An arginine flanked by aspartates on a helical surface marked the binding site on the target, a DUF6457 domain-containing protein from Micrococcales. The binder was an antibody Fv, numbered here sequentially along each chain. All structures and binding effects described were computed, not measured.

Target: MGGCPRAGPPPGRGCGTGARRHPGRQQEATMTNLERWVDALASDLDLDPEVVDIGALLDLARDAAHGIERPAAPLTTFVAGYVAGLAAHDGSGRTVQDVLDRTAELALAWTPEPELPGTAAQAETQD

Starting Fv: VH: QVQLQESGPGLVKPSETLSLTCSISGVSVDDHNWSWIRQSPGKGLEWIGYILYLGYTKYNPSLKSRLTISVDTSKNQFSLKITSVTAADTAVYYCASHKRSRTRAFGYWGQGTPVTVSS VL: EIVLTQSPATLSVSPGGRASLSCRASQSIGNYLSWYQQKPGQAPRLVIYGASNLHTDISPRFSGSRSGTDFNLTISRMQSGDFAVYFCQQYDKNPTTFGQGTKLEIK

Predicted complex (target, then binder):
Amino acid sequence: MGGCPRAGPPPGRGCGTGARRHPGRQQEATMTNLERWVDALASDLDLDPEVVDIGALLDLARDAAHGIERPAAPLTTFVAGYVAGLAAHDGSGRTVQDVLDRTAELALAWTPEPELPGTAAQAETQD
Amino acid sequence: QVQLQESGPGLVKPSETLSLTCSISGVSVDDHNWSWIRQSPGKGLEWIGYILYLGYTKYNPSLKSRLTISVDTSKNQFSLKITSVTAADTAVYYCASHKRSRTRAFGYWGQGTPVTVSS
Amino acid sequence: EIVLTQSPATLSVSPGGRASLSCRASQSIGNYLSWYQQKPGQAPRLVIYGASNLHTDISPRFSGSRSGTDFNLTISRMQSGDFAVYFCQQYDKNPTTFGQGTKLEIK
Repeated sequence: MGGCPRAGPPPGRGCGTGARRHPGRQQEATMTNLERWVDALASDLDLDPEVVDIGALLDLARDAAHGIERPAAPLTTFVAGYVAGLAAHDGSGRTVQDVLDRTAELALAWTPEPELPGTAAQAETQD
Repeated sequence: QVQLQESGPGLVKPSETLSLTCSISGVSVDDHNWSWIRQSPGKGLEWIGYILYLGYTKYNPSLKSRLTISVDTSKNQFSLKITSVTAADTAVYYCASHKRSRTRAFGYWGQGTPVTVSS
Repeated sequence: EIVLTQSPATLSVSPGGRASLSCRASQSIGNYLSWYQQKPGQAPRLVIYGASNLHTDISPRFSGSRSGTDFNLTISRMQSGDFAVYFCQQYDKNPTTFGQGTKLEIK
């Protein structure tokens, strides 16, 4: 038994050191529940929570849900986050925000019902 | 075409709750991010808080413990409540829209509604 | 929180003249600055966003610029409708904050 708290999912990474690997965003008295969740998740996964822009990700989630369909929101945000992580180490100079902006652009250009051949191929060049 | 209109009582007694509603037309409340902003002679323009997609809210830390911003999608409205008001809460209150959370330039504003906190 | 300091507090300009308004940020905010015009009894109106981009339907007589943490709004060939109070706003960090305003009045 690794001394993990019972308050979360099954015991795992982050046990024994607690939820405070990183100092967190601001004073906890000013934090929302969602911000506390992101801090706890990032601490367990050894990620600086300041990289998680909640507002920008919610904007992207809306773009995907409205531009494609509701299930696209989690898929799109996962892909953007994964690419942003790779970009940090690929020498391109792309920031997290650059990746989010490009992803949003693609979602906003998407044609959800391709009624003609080639409609999907045109979605990237419109807007 | 996007239009915002604040409504609510113009006079509120100290220690009571200020409640305001912003009615939105021309877009769905789900299509934009929304803020409350107030303006007073002593403090100028002051951002109160916002509500983002799926109901995520964040408040100005100076006011946080007294604030609730919520959305009513069936009425296409969002609202502000400030509890335990004092004379310092006397201001003109605006609702405003911003399309993106990171580009919080307020492109659409309501007309503003004056609120006086007085006995 | 980030403080925006506007100067001057009041600027007098003759019609047809040129106005230059200053906004200084207490720390780096990139280009995340907007300018608003407010006339008596009206809501603020967005003029410039992203330090230098004109908002829809705003005259190109308005221009914005940035040098480091110093931002300027310039209005050429002043018209009667340009005499108002102008506010800058930073939206780089929460809470978003506004300058105290510059009143632009007829000389």

That arginine, target R62, lay between D59 and D63, with L58 and A61 offering nonpolar surface nearby. The heavy chain covered this stretch, reaching target L34 and E35 with CDR-H2 and target D53 and Q97 with CDR-H3. Each mutant was compared with its parent, the best design up to that point.

## Mutant 1: heavy-chain H32E, light-chain N31D

Heavy-chain H32 in CDR-H1 only grazed target R62, and light-chain N31 in CDR-L1 made no lasting target contact. Predicted affinity rose, and this mutant became the parent, carrying both edits forward.

Neither position gained a contact. Elsewhere, heavy-chain Y56 packed against target E35 instead of T32, and heavy-chain L52 left target L58. Added negative charge near R62 may have helped, but the edits were not separated.

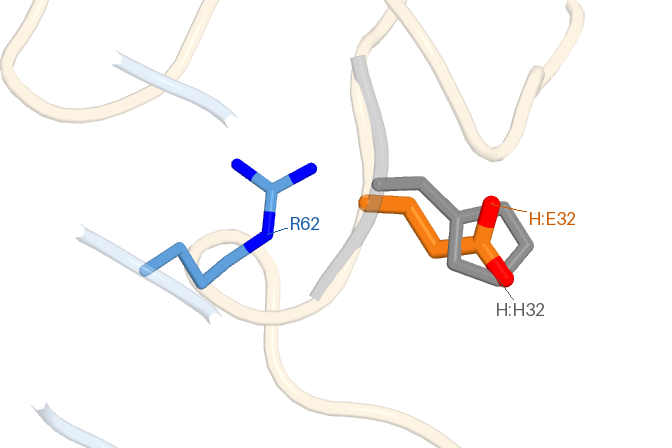
Heavy-chain H32E beside target R62, with the old side chain gray, the new one orange and target residues blue. Dashes in these pictures mark polar contacts in a single prediction; the description keeps to bonds found in a majority of the models.

## Mutant 2: heavy-chain N33E and R100H

Heavy-chain N33 in CDR-H1 hydrogen-bonded to target D59 and R62, while heavy-chain R100 in CDR-H3 formed salt bridges with target D59 and D63. The calculation strongly disfavored this mutant.

No reliable pose emerged. Glutamate could repel D59, and the shorter, mostly neutral histidine would be a poor partner for two aspartates; either edit could have been responsible.

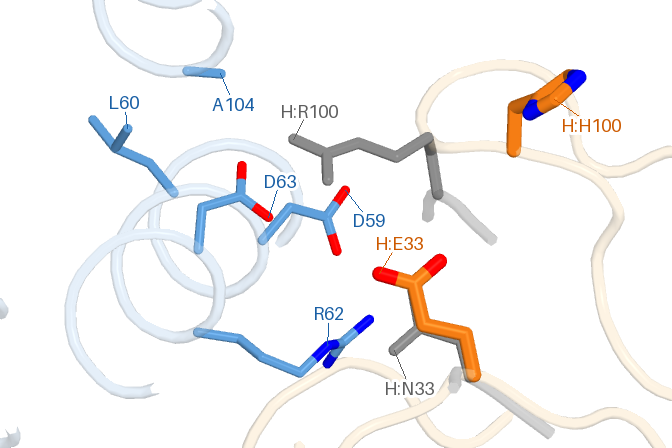
Heavy-chain N33E and R100H, laid onto the parent's pose, with target D59, R62 and D63.

## Mutant 3: heavy-chain R100P

Proline replaced the arginine that lay against target D59 and paired with both D59 and D63. This edit was expected to hurt binding.

P100 made no persistent contact, and the pose shifted. Heavy-chain K99 lost its backbone hydrogen bond to target R62, heavy-chain S101 left target G55, and heavy-chain R102 reached target A104. Losing the charge and constraining the loop probably both contributed.

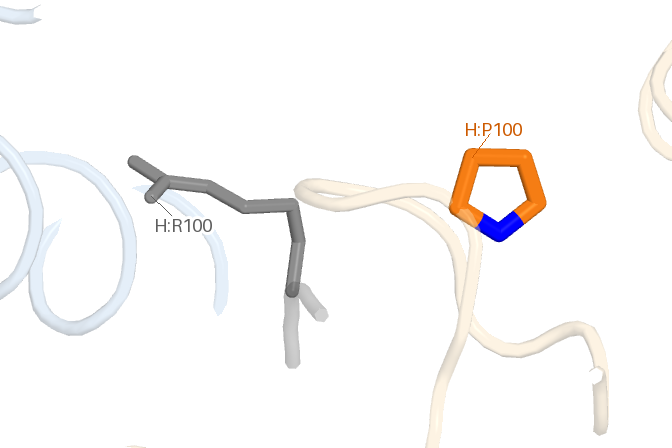
Heavy-chain R100P, with the parent laid onto the new pose and no target residue near enough to draw.

## Mutant 4: heavy-chain Y53V

Heavy-chain Y53 in CDR-H2 rested against target L58, A61 and R62. With valine there, predicted affinity fell sharply.

The complex could not be modelled with confidence. Valine, although hydrophobic, was probably too short to cover the helical surface spanned by the aromatic ring.

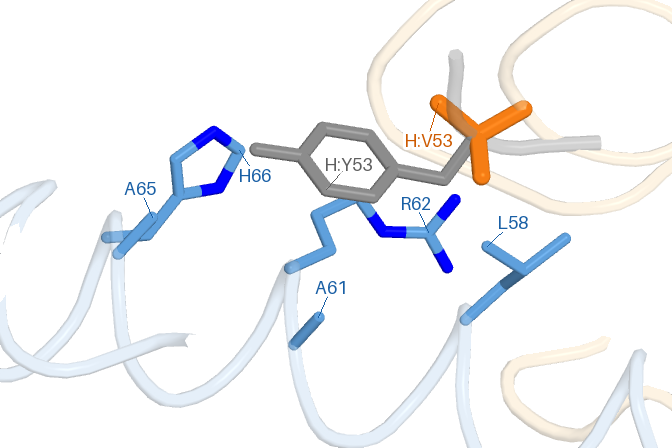
Heavy-chain Y53V with target L58, A61, R62, A65 and H66.

## Mutant 5: heavy-chain Y56M

Heavy-chain Y56, also in CDR-H2, packed against target L34, E35, I54 and L58 and hydrogen-bonded to E35. The mutant came out behind in the prediction.

Methionine retained target L34 and L58 but lost I54 and E35, while heavy-chain L52 regained target L58. A flexible nonpolar chain apparently replaced only part of the ring and none of the hydroxyl's bonding.

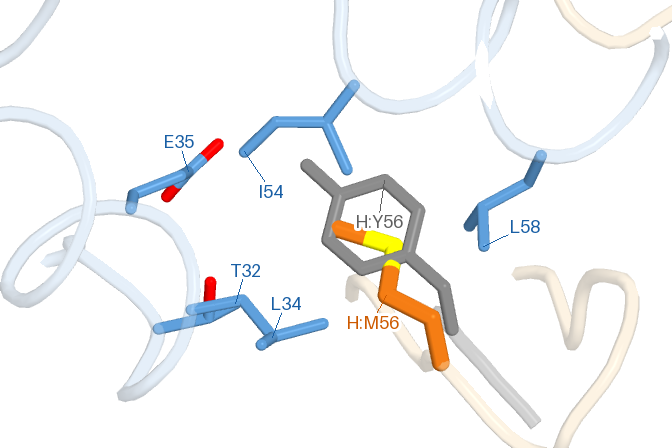
Heavy-chain Y56M with target T32, L34, E35, I54 and L58.

## Mutant 6: heavy-chain E32P

The parent's heavy-chain E32 made only glancing contact with target R62. The proline mutant was expected to be a much weaker binder.

P32 gained a backbone hydrogen bond to R62, so the contacts did not explain the loss. Proline removed a negative charge and may also have strained CDR-H1.

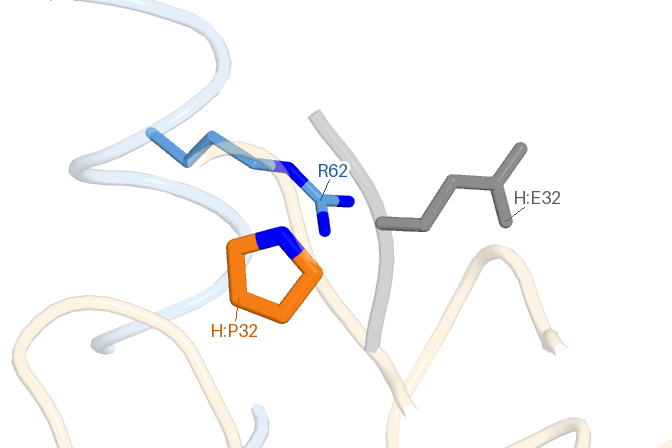
Heavy-chain E32P beside target R62.

## Mutant 7: heavy-chain D31S and E32H

Heavy-chain D31 lay at the fringe of target R62 and H66, and heavy-chain E32, here returned to histidine, brushed R62. Predicted affinity fell.

Both contacts remained marginal, and heavy-chain L52 again met target L58. Removing two acids may have weakened longer-range attraction to R62, although neither edit was tested alone.

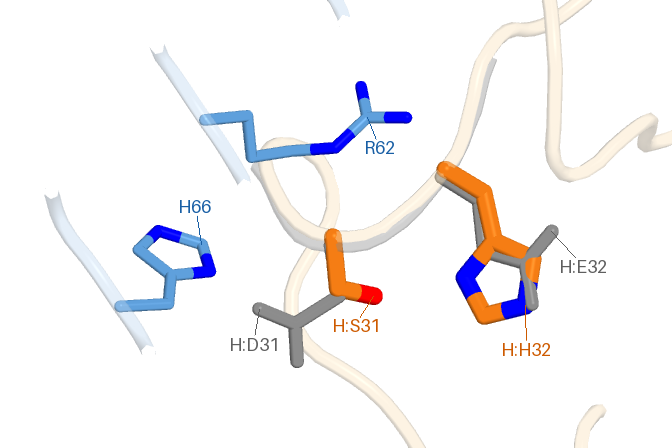
Heavy-chain D31S and E32H with target R62 and H66.

## Mutant 8: heavy-chain N33D and Y56Q

These edits replaced the asparagine bonded to target D59 and R62 and the tyrosine covering target L34, E35, I54 and L58. The mutant came out far behind in the prediction.

Its placement on the target was uncertain. Aspartate might have repelled D59, and polar glutamine would offer little to the leucines and isoleucine.

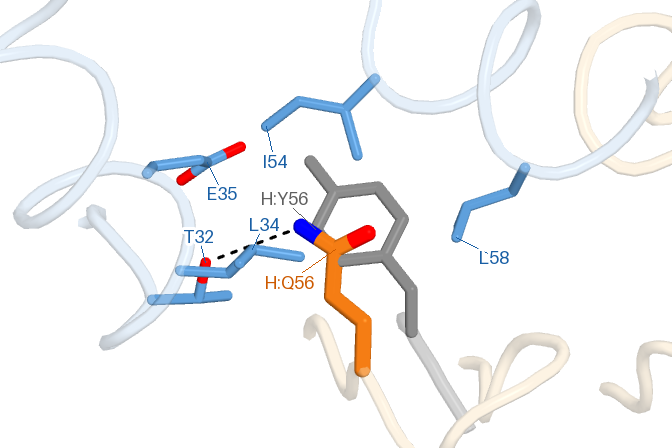
Heavy-chain Y56Q with target T32, L34, E35, I54 and L58.

## Mutant 9: heavy-chain R100N

Asparagine replaced the arginine salt-bridged to target D59 and D63. The edit was expected to hurt binding greatly.

N100 still lay against D59 but formed neither salt bridge. Together with the proline result, this suggested a need for a long, positive side chain. The contacts did not show why asparagine fared worse than proline.

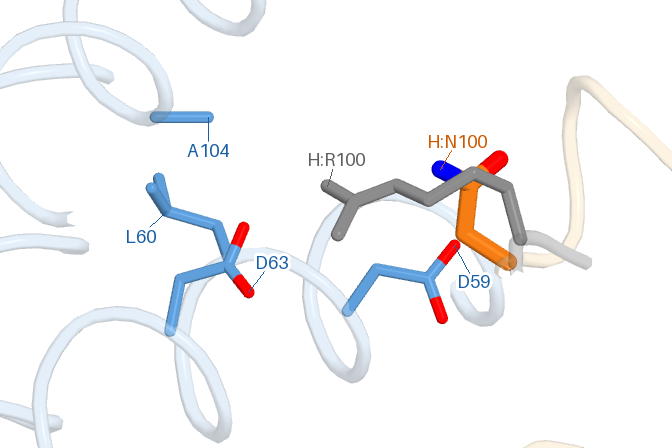
Heavy-chain R100N with target D59, L60, D63 and A104.

## Mutant 10: heavy-chain D30N and Y56L

Heavy-chain D30 in CDR-H1 skirted target R62 and H66, while heavy-chain Y56 covered target L34, I54 and L58 and bonded to E35. The pair was heavily disfavored by the calculation.

No dependable pose was found. Leucine lacked tyrosine's reach and hydroxyl, and D30N removed an acid near R62; their shares of the loss were unresolved.

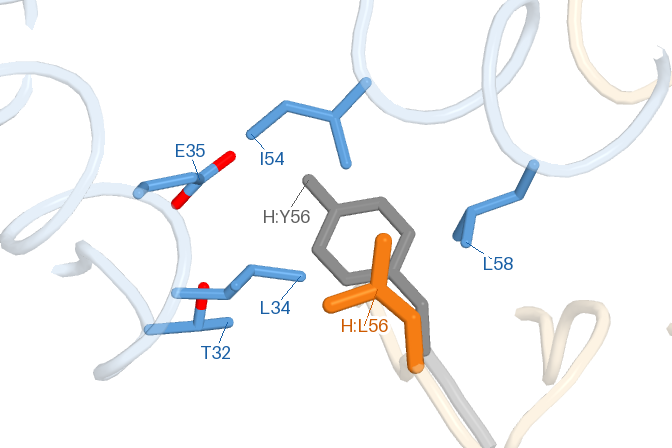
Heavy-chain Y56L with target T32, L34, E35, I54 and L58.

## Mutant 11: heavy-chain N33D

The asparagine linking target D59 and R62 was changed to aspartate, this time alone. The mutant was expected to be a weaker binder.

D33 formed a salt bridge with R62 but sat close to the like-charged D59, a repulsion that probably outweighed the gain. Heavy-chain Y56 switched from target E35 to T32, and heavy-chain L52 met target L58. The larger predicted loss in mutant 8 suggested that Y56Q had carried its own cost.

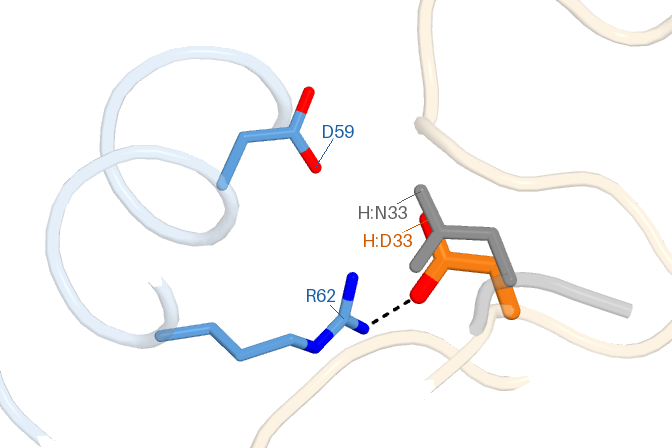
Heavy-chain N33D with target D59 and R62.

## Mutant 12: heavy-chain E32L and N33S

Heavy-chain E32 had lightly touched target R62, and heavy-chain N33 had bonded to both target D59 and R62. Predicted affinity fell steeply.

S33 bonded only to R62, as did the backbone of heavy-chain L32. Heavy-chain K58 lost its salt bridge to target E35, and heavy-chain S101 its hydrogen bond to target G55, which heavy-chain L52 now touched. Serine may have been too short to link both partners, but the lost acid could also have mattered.

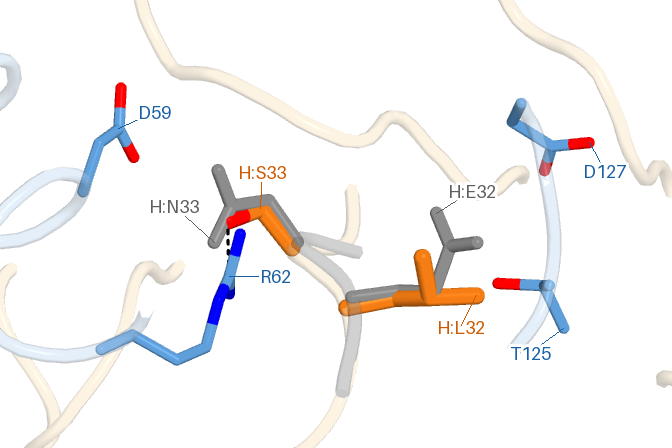
Heavy-chain E32L and N33S with target D59, R62, T125 and D127.

## Mutant 13: heavy-chain S101Y

Heavy-chain S101 in CDR-H3 lay against target G55, hydrogen-bonded to its backbone, and bonded to target D59 through both side chain and backbone. Tyrosine came out ahead in the prediction, and this mutant became the parent.

Y101 gave up the serine's side-chain bonds but kept the backbone bond to D59 and packed against target D53 and G55. Glycine, lacking a side chain, plausibly left room for the ring to lie against the helix. Heavy-chain L52 also regained target L58, heavy-chain Y56 moved from target E35 to T32, and heavy-chain K99 lost its backbone bond to target R62.

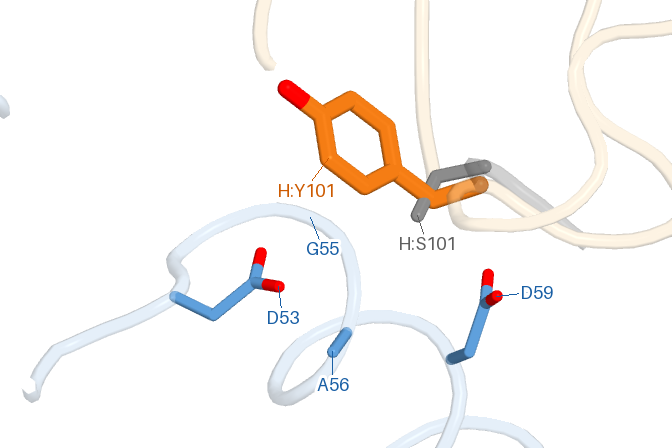
Heavy-chain S101Y with target D53, G55, A56 and D59.

## Mutant 14: heavy-chain Y101G, light-chain D92Y

Heavy-chain Y101 covered target D53 and G55 and bonded through its backbone to D59, whereas light-chain D92 in CDR-L3 had no stable target contact. The mutant was expected to be a far weaker binder.

Its pose was unreliable. Glycine removed the ring and may have loosened CDR-H3, although an indirect effect of the light-chain edit could not be excluded.

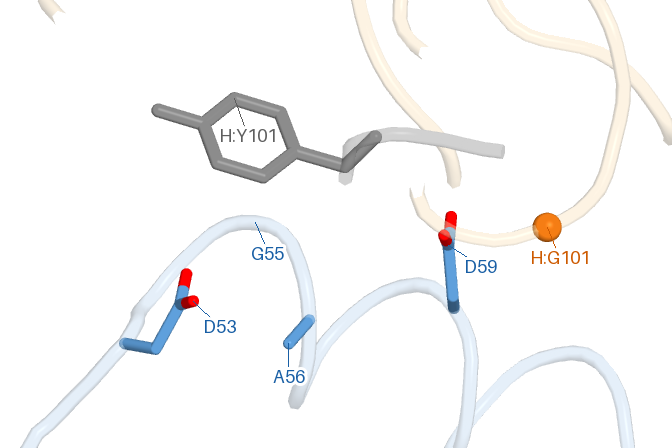
Heavy-chain Y101G, laid onto the parent's pose, with target D53, G55, A56 and D59.

## Final design and preferences of the site

Mutant 13, carrying heavy-chain H32E and S101Y and light-chain N31D, was the best design overall. Its predicted affinity was far above that of the starting Fv, and its interface was modelled with moderate confidence.

Final Fv: VH: QVQLQESGPGLVKPSETLSLTCSISGVSVDDENWSWIRQSPGKGLEWIGYILYLGYTKYNPSLKSRLTISVDTSKNQFSLKITSVTAADTAVYYCASHKRYRTRAFGYWGQGTPVTVSS VL: EIVLTQSPATLSVSPGGRASLSCRASQSIGDYLSWYQQKPGQAPRLVIYGASNLHTDISPRFSGSRSGTDFNLTISRMQSGDFAVYFCQQYDKNPTTFGQGTKLEIK

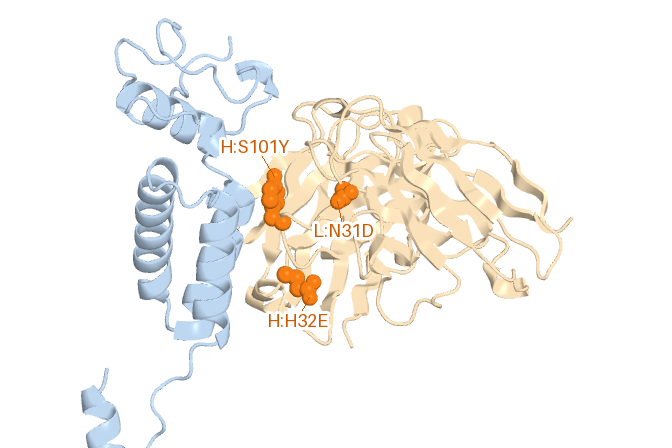
The final complex, with the target pale blue, the binder pale orange and side chains differing from the start as orange spheres.

The predictions favored an interface carried by the heavy chain, with three tyrosines: Y53 over target L58, A61 and R62; Y56 over target L34, I54 and L58, bonding to T32 or E35; and Y101 over target D53 and G55. They also favored heavy-chain R100, long and positive, against target D59 and D63, and the neutral amide of heavy-chain N33 between target D59 and R62. Heavy-chain K58 and R102 formed salt bridges with target E35 and D53, respectively, but were never varied.

Acids at heavy-chain positions 30 to 32, near target R62, appeared useful, though the evidence came mostly from paired edits. The calculations argued against an acid at heavy-chain position 33 beside target D59, proline at heavy-chain position 32, loss of the charge on heavy-chain R100, and nonaromatic replacements for the interface tyrosines.